An arginine on a target helix stood out at this site, flanked by aromatic side chains of the starting binder. The target was a DUF4286 family protein from Novosphingobium sp., and the binder an antibody Fv. Structures and outcomes alike were computed rather than measured, so every effect on binding is a prediction.

Target sequence: MAKYVMVVPTAPTRGQDDDYNAWYDNVHVGEVCSIPGINSCRRFEAAPDSSPNDPPSPYLAIYEIETDDVDSVVAELSRQAGAGEMNMSPALDLEQARMWVYRQR

Starting binder: VH: EVQLVQSGAEVKKPGESLNISCKASGYTSTYDWDAWVRQLPGKGLEWMGIIFLADSYTRYSPSFQGQVTISADKSISTAYLQWRSLKASDSAVYYCARQYFMGPYFALWGRGTLVTVSS VL: QSVLTQPPSVSGAPGQRVTISCAGSSSDIDDGYLVYWYQQLPGTAPKLLIYGNDRRPSGVPDRFSGSKSGTSASLAITGLQAEDEADYYCQSLILKNTPLYVFGTGTKVTVL

Modelled complex:
Amino acid sequence: MAKYVMVVPTAPTRGQDDDYNAWYDNVHVGEVCSIPGINSCRRFEAAPDSSPNDPPSPYLAIYEIETDDVDSVVAELSRQAGAGEMNMSPALDLEQARMWVYRQR
Amino acid sequence: EVQLVQSGAEVKKPGESLNISCKASGYTSTYDWDAWVRQLPGKGLEWMGIIFLADSYTRYSPSFQGQVTISADKSISTAYLQWRSLKASDSAVYYCARQYFMGPYFALWGRGTLVTVSS
Amino acid sequence: QSVLTQPPSVSGAPGQRVTISCAGSSSDIDDGYLVYWYQQLPGTAPKLLIYGNDRRPSGVPDRFSGSKSGTSASLAITGLQAEDEADYYCQSLILKNTPLYVFGTGTKVTVL
Repeated sequence: MAKYVMVVPTAPTRGQDDDYNAWYDNVHVGEVCSIPGINSCRRFEAAPDSSPNDPPSPYLAIYEIETDDVDSVVAELSRQAGAGEMNMSPALDLEQARMWVYRQR
Repeated sequence: EVQLVQSGAEVKKPGESLNISCKASGYTSTYDWDAWVRQLPGKGLEWMGIIFLADSYTRYSPSFQGQVTISADKSISTAYLQWRSLKASDSAVYYCARQYFMGPYFALWGRGTLVTVSS
Repeated sequence: QSVLTQPPSVSGAPGQRVTISCAGSSSDIDDGYLVYWYQQLPGTAPKLLIYGNDRRPSGVPDRFSGSKSGTSASLAITGLQAEDEADYYCQSLILKNTPLYVFGTGTKVTVL
């Protein structure tokens, strides 16, 4: 199996940080990590005062993935999100969400 | 920039099939969903169904289940709508729309394909 | 089957405020579902106007606003302008045994 990280910068809907963080921590991480191959998630807040470049988002999730087929892992996540099988929150600003996958060297 | 490019207008007779396409141009992902939406003349939008490009998982509206086939070719980022036997009442504009990223809504739309079904 | 009911038409003079209701009429629609709005200018494809009940995509003027209470949602247009003359549709995802995308019945906005 190969190891990857899925890097997910996101932002709350304006003024809804508390609802967004509670949902993300208590609901969303668990649902994403239930997908085979996605093992864990660490969440971070931007540190703009310590960043030479502007962070792309106020919050960041990094998921650890171990799989023989990363395309299938990403496809299953995308299928569940698009099929309405995840509990999505209006406190998440979907327009600002991004997702990148990096393979561990 | 991503655009959905739909196939050209069709003039059909009752009983004929309809096969129209929707191709994404520009950078795209196979992890997107494409929907087909019908608009009868002077009427509202009707969701016909949706397909996940990566594995061709499909869902149909109950009104269109068994009436149409939605398919895709992920290698060319193209979705298809096939209707086996058209009726004159199916004269409409058919839109494709793409669920762009992570949400159950349609951020990107094709320009529509006009289908005219007449004897 | 699930239906999102909108008034067939609303009208207003330039500068006025108009509102468009979008009401659920089925047990499949509840407080948990998000509502989305689309604008369809004459002769054009629909365009996303509001997502997640009340969020505006980049490029949508702030005179457009959405809200939701229970199974009912509303789109408001303040400072009505001639270019706002269009059809407006709400949309939701109904999750039961299978996901179902439902468009509202549509509202024609006329600028007097």

Numbering runs sequentially along each chain and follows no antibody scheme. At the start, the heavy chain lay along the target helix bearing that arginine, R79, while the light chain reached target P90, D93 and E95. Each trial mutated the best design so far, the incumbent, and was compared with it.

In trial 1, the variant with heavy-chain F101→L and light-chain L34→Y and S58→M was predicted to engage the target less strongly than the starting design. The original residues had, respectively, touched target M99, rested on target P90 and hydrogen-bonded to target E95. The variant could not be placed reliably, so the loss could not be traced to any one contact. The starting design stayed.

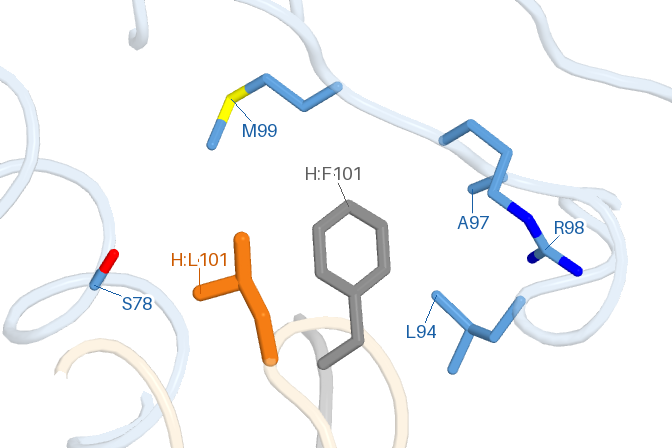
Heavy-chain F101→L near target L94 and M99, with the old side chain gray, the new one orange and target residues blue. Dashes in these pictures mark polar contacts in a single prediction; the text follows the consensus of the predictions, so the two can differ.

Trial 2 combined heavy-chain Y31→R with light-chain N53→L, for a predicted loss in affinity. The CDR-H1 tyrosine had hydrogen-bonded to target D71 and covered target V74 and A75, whereas the asparagine had only grazed target P90. Arginine may have suited the nonpolar patch poorly, but no dependable pose emerged to confirm that. Neither mutation was kept.

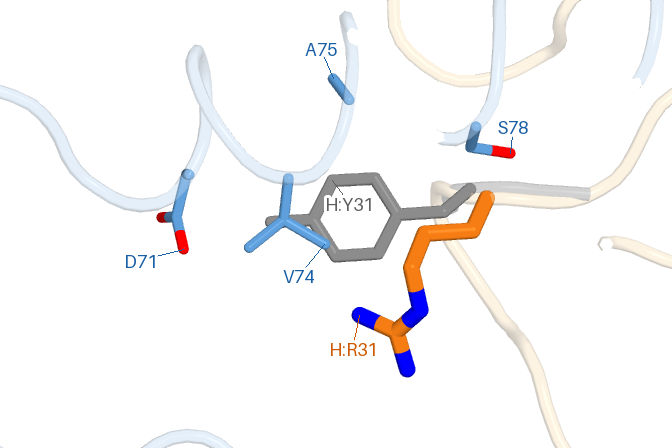
Heavy-chain Y31→R beside target D71, V74 and A75.

In trial 3, the heavy-chain Y31→F and F52→L substitutions greatly enhanced predicted affinity. The new phenylalanine gave up the hydrogen bond to target D71 but lay against target D71, V74 and A75, its backbone bonding to target S78. The CDR-H2 leucine retained contact with target A75, S78 and R79. Nearby, heavy-chain W33 gained packing and a hydrogen bond with target S78, and heavy-chain F101 reached target L77. Together the smaller side chains probably let the loops settle closer to the helix. This became the incumbent.

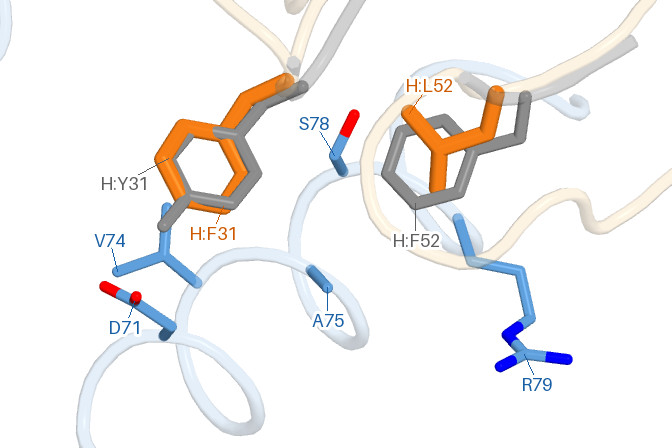
Heavy-chain Y31→F and F52→L with target D71, V74, A75, S78 and R79.

In trial 4, heavy-chain L52→V and light-chain Y51→L rendered the modelled binder far less sticky toward the target. Valine shortened a side chain that had met target A75, S78 and R79. Leucine replaced a framework tyrosine that had hydrogen-bonded to target D93 and leaned on target E95. Without a trustworthy pose, either could have been responsible, and both were dropped.

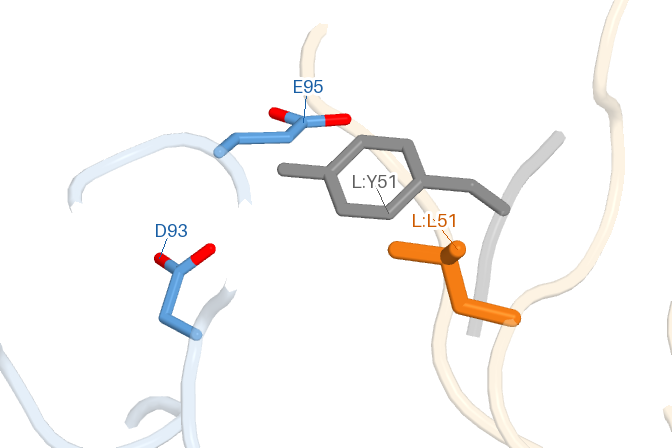
Light-chain Y51→L next to target D93 and E95.

In the trial 5 variant, heavy-chain L52→F with G103→S, predicted recognition of the target was far poorer. The restored phenylalanine met the same helix residues as leucine, and the CDR-H3 serine, like glycine, only brushed target L94. Heavy-chain F31 lost touch with target D71. These small changes hardly explained so large a drop, though added bulk or reduced loop flexibility may have contributed. The incumbent stood.

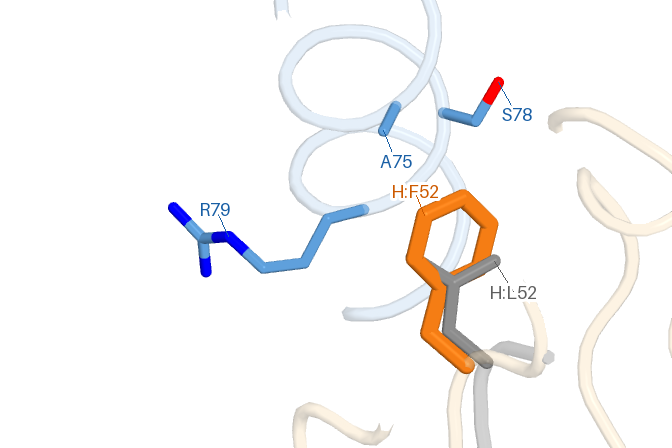
Heavy-chain L52→F against target A75, S78 and R79.

In trial 6, the light-chain Y51→F and Y101→H variant was predicted to engage the target about as strongly as the incumbent. Phenylalanine stayed against target E95 but could not hydrogen-bond to target D93, and the CDR-L3 histidine lost the tyrosine's bond to the target G82 backbone. A new salt bridge between heavy-chain R59 and target E85 may have compensated. The pair was not adopted.

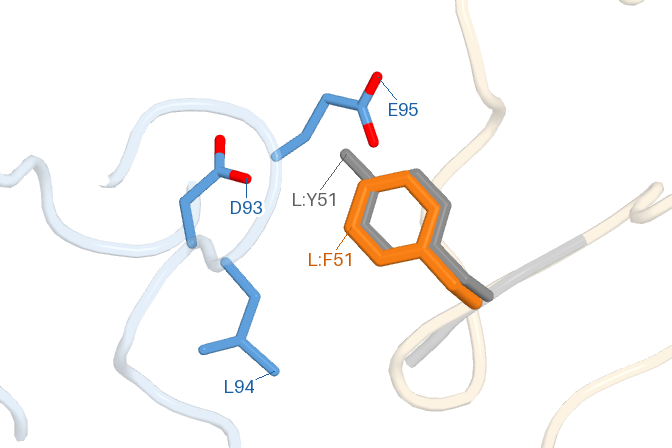
Light-chain Y51→F with target D93, L94 and E95.

Trial 7 brought together heavy-chain Q99→T and light-chain Y51→R and L93→Y, with a computed loss in affinity. The pose shifted. Arginine formed a salt bridge with target E95 in place of the bond to target D93, and the new tyrosine met target L94 where leucine had met target G84. Both heavy-chain position 99 and light-chain Y101 lost their hydrogen bonds to the target G82 backbone. The new contacts apparently did not repay these losses, and the incumbent remained.

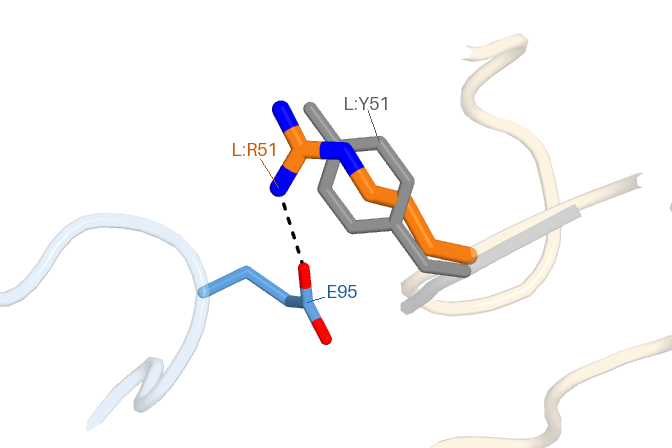
Light-chain Y51→R near target E95, with the old binder laid onto the new pose.

In trial 8, the heavy-chain D55→N and A107→K substitutions enhanced predicted affinity. Asparagine surrendered a salt bridge with target R79 and merely skimmed target A75. In CDR-H3, lysine formed a salt bridge with target E95, where alanine had made no lasting contact. Heavy-chain Y105 also bonded to that glutamate, while heavy-chain Q99 released the target G82 backbone. The gains around the glutamate plausibly outweighed the losses, and both mutations were carried forward.

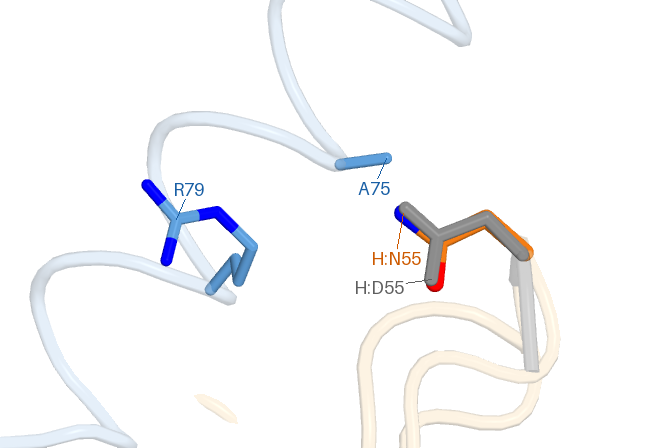
Heavy-chain D55→N beside target A75 and R79.

In trial 9, heavy-chain Y57→F and light-chain Y33→T left the modelled binder about as sticky as before. The CDR-H2 ring rested on target R79 with or without its hydroxyl, suggesting that the ring itself supplied the contact. Neither residue at light-chain position 33 held onto the target, though light-chain Y51 added packing against target D93. The incumbent was retained.

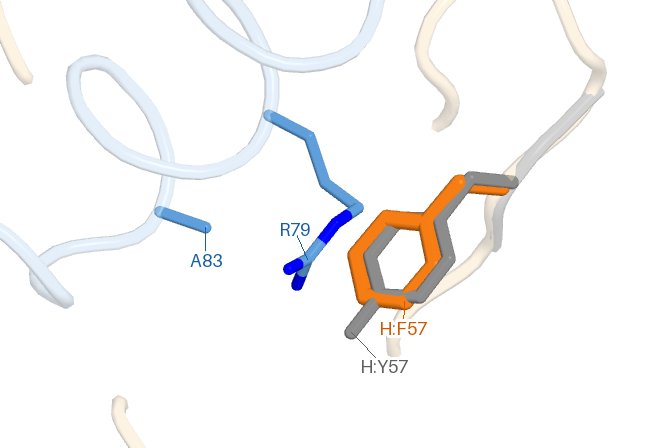
Heavy-chain Y57→F with target R79 and A83.

In the trial 10 variant, carrying heavy-chain F31→R and Y105→N and light-chain P99→L, predicted recognition was far poorer. The phenylalanine had covered target D71, V74 and A75, the tyrosine had engaged target L94 and E95, and the proline had lacked a stable contact. Removing rings from both patches was a likely cause, although the variant yielded no reliable pose. It was discarded.

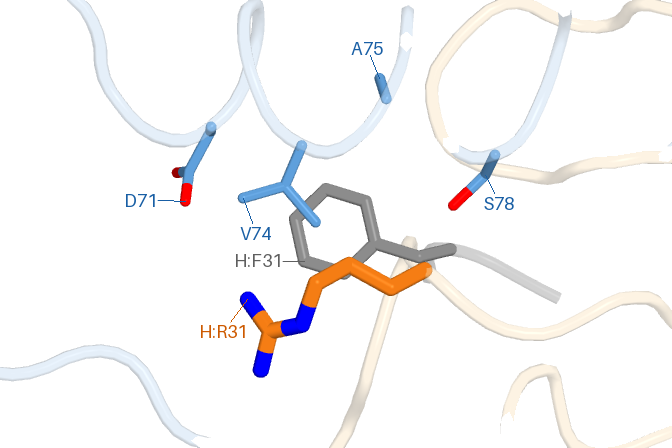
Heavy-chain F31→R near target D71, V74, A75 and S78.

In trial 11, the variant with heavy-chain L52→F and light-chain R55→K was predicted to engage the target less strongly than the incumbent. The CDR-L2 lysine exchanged a salt bridge with target D93 for hydrogen bonds to target T13 and the target P90 backbone. Phenylalanine touched target A75 but left target R79. Heavy-chain F31 and W33 lost their bonds to target S78, and heavy-chain F101 left target L77, perhaps because the bulkier ring disturbed the fit along the helix. Neither mutation was kept.

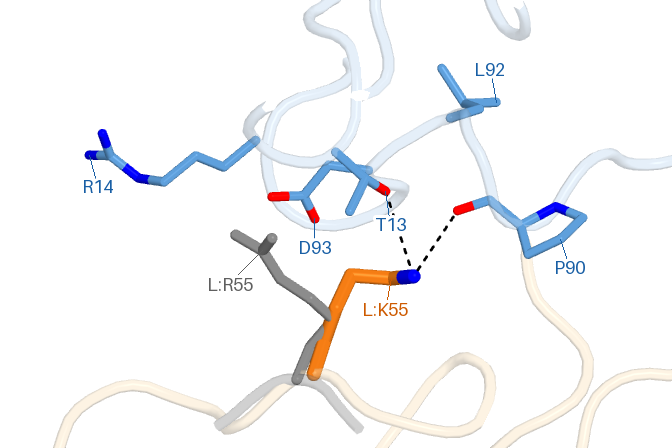
Light-chain R55→K among target T13, R14, P90 and D93.

Trial 12 paired heavy-chain Y57→F with light-chain Y101→H, for a predicted gain in affinity. Phenylalanine stayed on target R79, and histidine again let go of the target G82 backbone. Heavy-chain Q99 regained its bond to that backbone, heavy-chain W33 reached target A83, and heavy-chain R59 formed a salt bridge with target E85. Each mutation had appeared in a neutral trial with a different partner, so the benefit seemed indirect and dependent on context. Both entered the incumbent.

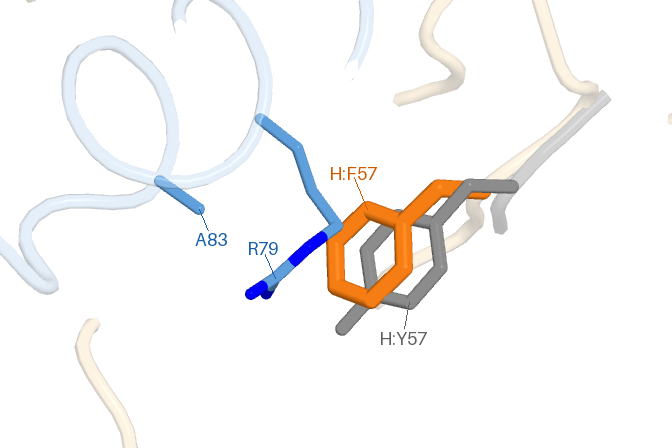
Heavy-chain Y57→F beside target R79 and A83.

In trial 13, the heavy-chain F31→D and light-chain L34→I substitutions sharply reduced predicted affinity. Isoleucine preserved the contact with target P90. Aspartate kept the backbone bond to target S78 and touched target V74, but no longer covered target D71 or A75. A short acidic side chain probably suited this nonpolar patch, with its neighbouring aspartate, poorly. Elsewhere, heavy-chain Y100 gained contact with target L94 and the salt bridge to target E85 disappeared. The incumbent stood.

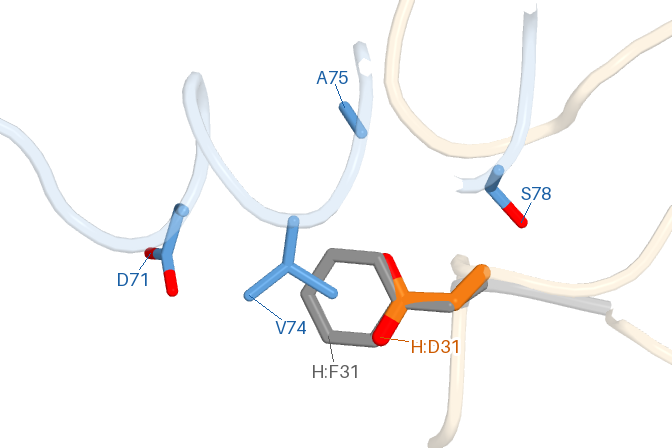
Heavy-chain F31→D with target D71, V74, A75 and S78.

In trial 14, heavy-chain W33→I with light-chain G32→N and R55→N made the modelled binder neither appreciably more nor less sticky. Isoleucine kept only target G82 from the tryptophan's footprint, which had included target S78, R79 and A83. Light-chain N32 grazed target M88, and light-chain N55 lacked the arginine's salt bridge to target D93. The contacts did not explain why these losses cost so little. The variant was not adopted.

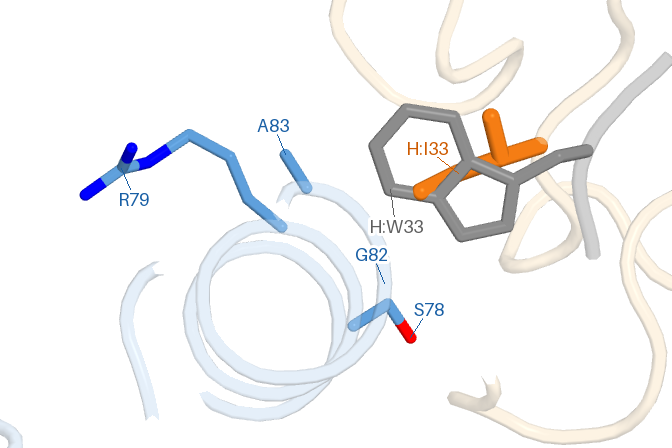
Heavy-chain W33→I against target S78, R79, G82 and A83.

In the trial 15 variant, heavy-chain N55→Q with light-chain R55→T, predicted recognition was poorer. The longer glutamine settled on target A75, but threonine lost the salt bridge to target D93 and found no other partner. Heavy-chain L52 also slipped off target S78, and heavy-chain R59 parted from target E85. The added packing apparently fell short of covering these losses, and both mutations were dropped.

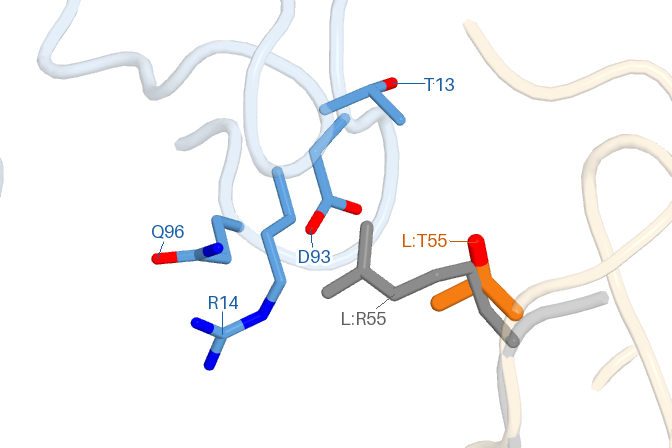
Light-chain R55→T near target T13, R14 and D93.

In trial 16, the variant with heavy-chain P104→V and light-chain D54→T and R55→N was predicted to engage the target more strongly than the incumbent. Valine lay against target G82, whereas proline had only brushed target L94. Threonine lightly touched target T13, and asparagine hydrogen-bonded to it. The salt bridges to target D93 and E85 were lost, but heavy-chain F101 reached target V74, heavy-chain M102 reached target L77, and light-chain Y51 pressed against target D93. Replacing proline may have let CDR-H3 fit the helix more closely, though no variant isolated that change. All three were carried forward.

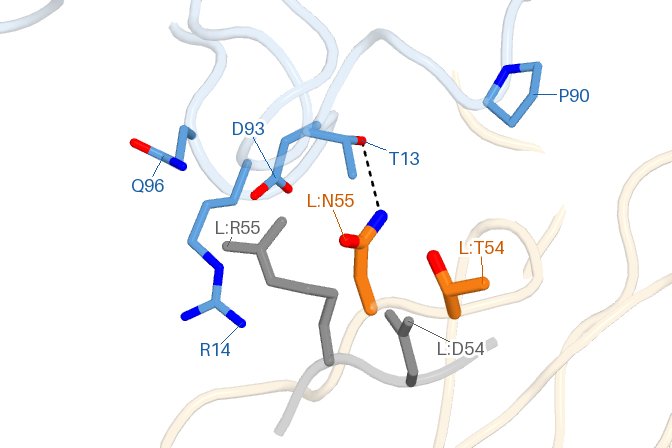
Light-chain R55→N and D54→T with target T13, R14, P90 and D93.

Trial 17 combined heavy-chain W33→I with light-chain L95→G, with essentially no change in predicted affinity. Isoleucine again held target G82 while losing target S78 and R79, and glycine removed a CDR-L3 contact with target G84. New packing of heavy-chain L52 on target A75 and heavy-chain F57 on target A83 may have made up the difference. The incumbent remained.

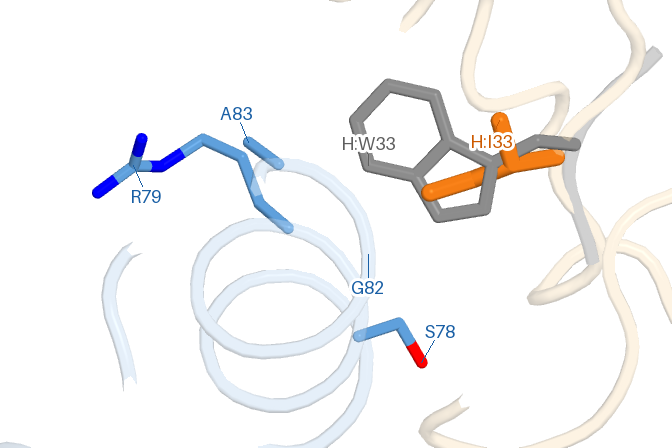
Heavy-chain W33→I beside target S78, R79, G82 and A83.

In trial 18, heavy-chain F31→S and Y105→V with light-chain T54→N greatly reduced predicted affinity. Serine retained only the backbone bond to target S78, valine lost target L94 and E95, and asparagine lost the faint touch on target T13. Heavy-chain M102 moved from target L77 and A81 to target A97, R98 and M99. The smaller side chains probably could not cover the surfaces the rings had occupied, and the variant was set aside.

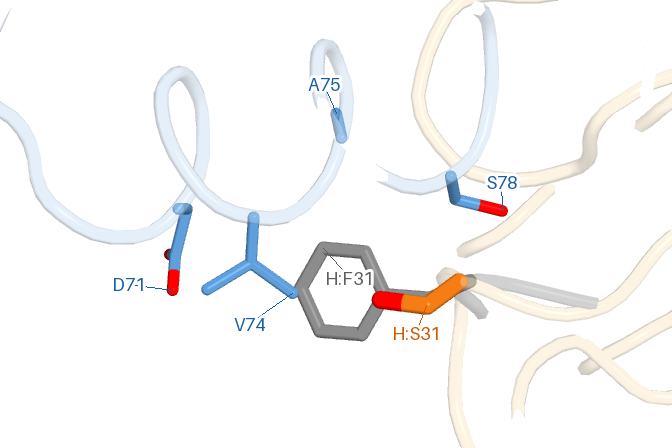
Heavy-chain F31→S near target D71, V74, A75 and S78.

The best design overall came from trial 16. It was predicted to bind far better than the start, with a confidently modelled interface. It carried heavy-chain Y31→F, F52→L, D55→N, Y57→F, P104→V and A107→K, and light-chain D54→T, R55→N and Y101→H.

Final binder: VH: EVQLVQSGAEVKKPGESLNISCKASGYTSTFDWDAWVRQLPGKGLEWMGIILLANSFTRYSPSFQGQVTISADKSISTAYLQWRSLKASDSAVYYCARQYFMGVYFKLWGRGTLVTVSS VL: QSVLTQPPSVSGAPGQRVTISCAGSSSDIDDGYLVYWYQQLPGTAPKLLIYGNTNRPSGVPDRFSGSKSGTSASLAITGLQAEDEADYYCQSLILKNTPLHVFGTGTKVTVL

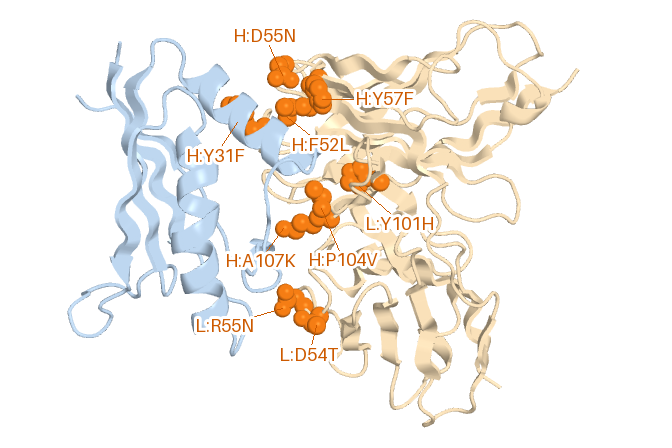
The whole final complex, with the target pale blue, the binder pale orange and side chains that differ from the start as orange spheres.

The predictions favored close nonpolar packing along the target helix from D71 to A83. On the heavy chain, that meant phenylalanine at 31, leucine at 52, a ring at 57, and the hydrophobic F101, M102 and V104 of CDR-H3. At the acidic patch of target D93 and E95, they favored aromatic side chains beside a positive charge: heavy-chain Y105 and K107, with a ring at light-chain 51. Light-chain N55 offered a neutral hydrogen-bonding partner for target T13. Because the mutations came in groups, these preferences remained inferences.

Some prominent contacts appeared dispensable in the right company, including much of the heavy-chain W33 footprint and the salt bridges to target R79 and D93. The predictions disfavored variants with a charged or small polar residue at heavy-chain 31, valine or a restored phenylalanine at heavy-chain 52, or no ring at heavy-chain 105 or light-chain 51.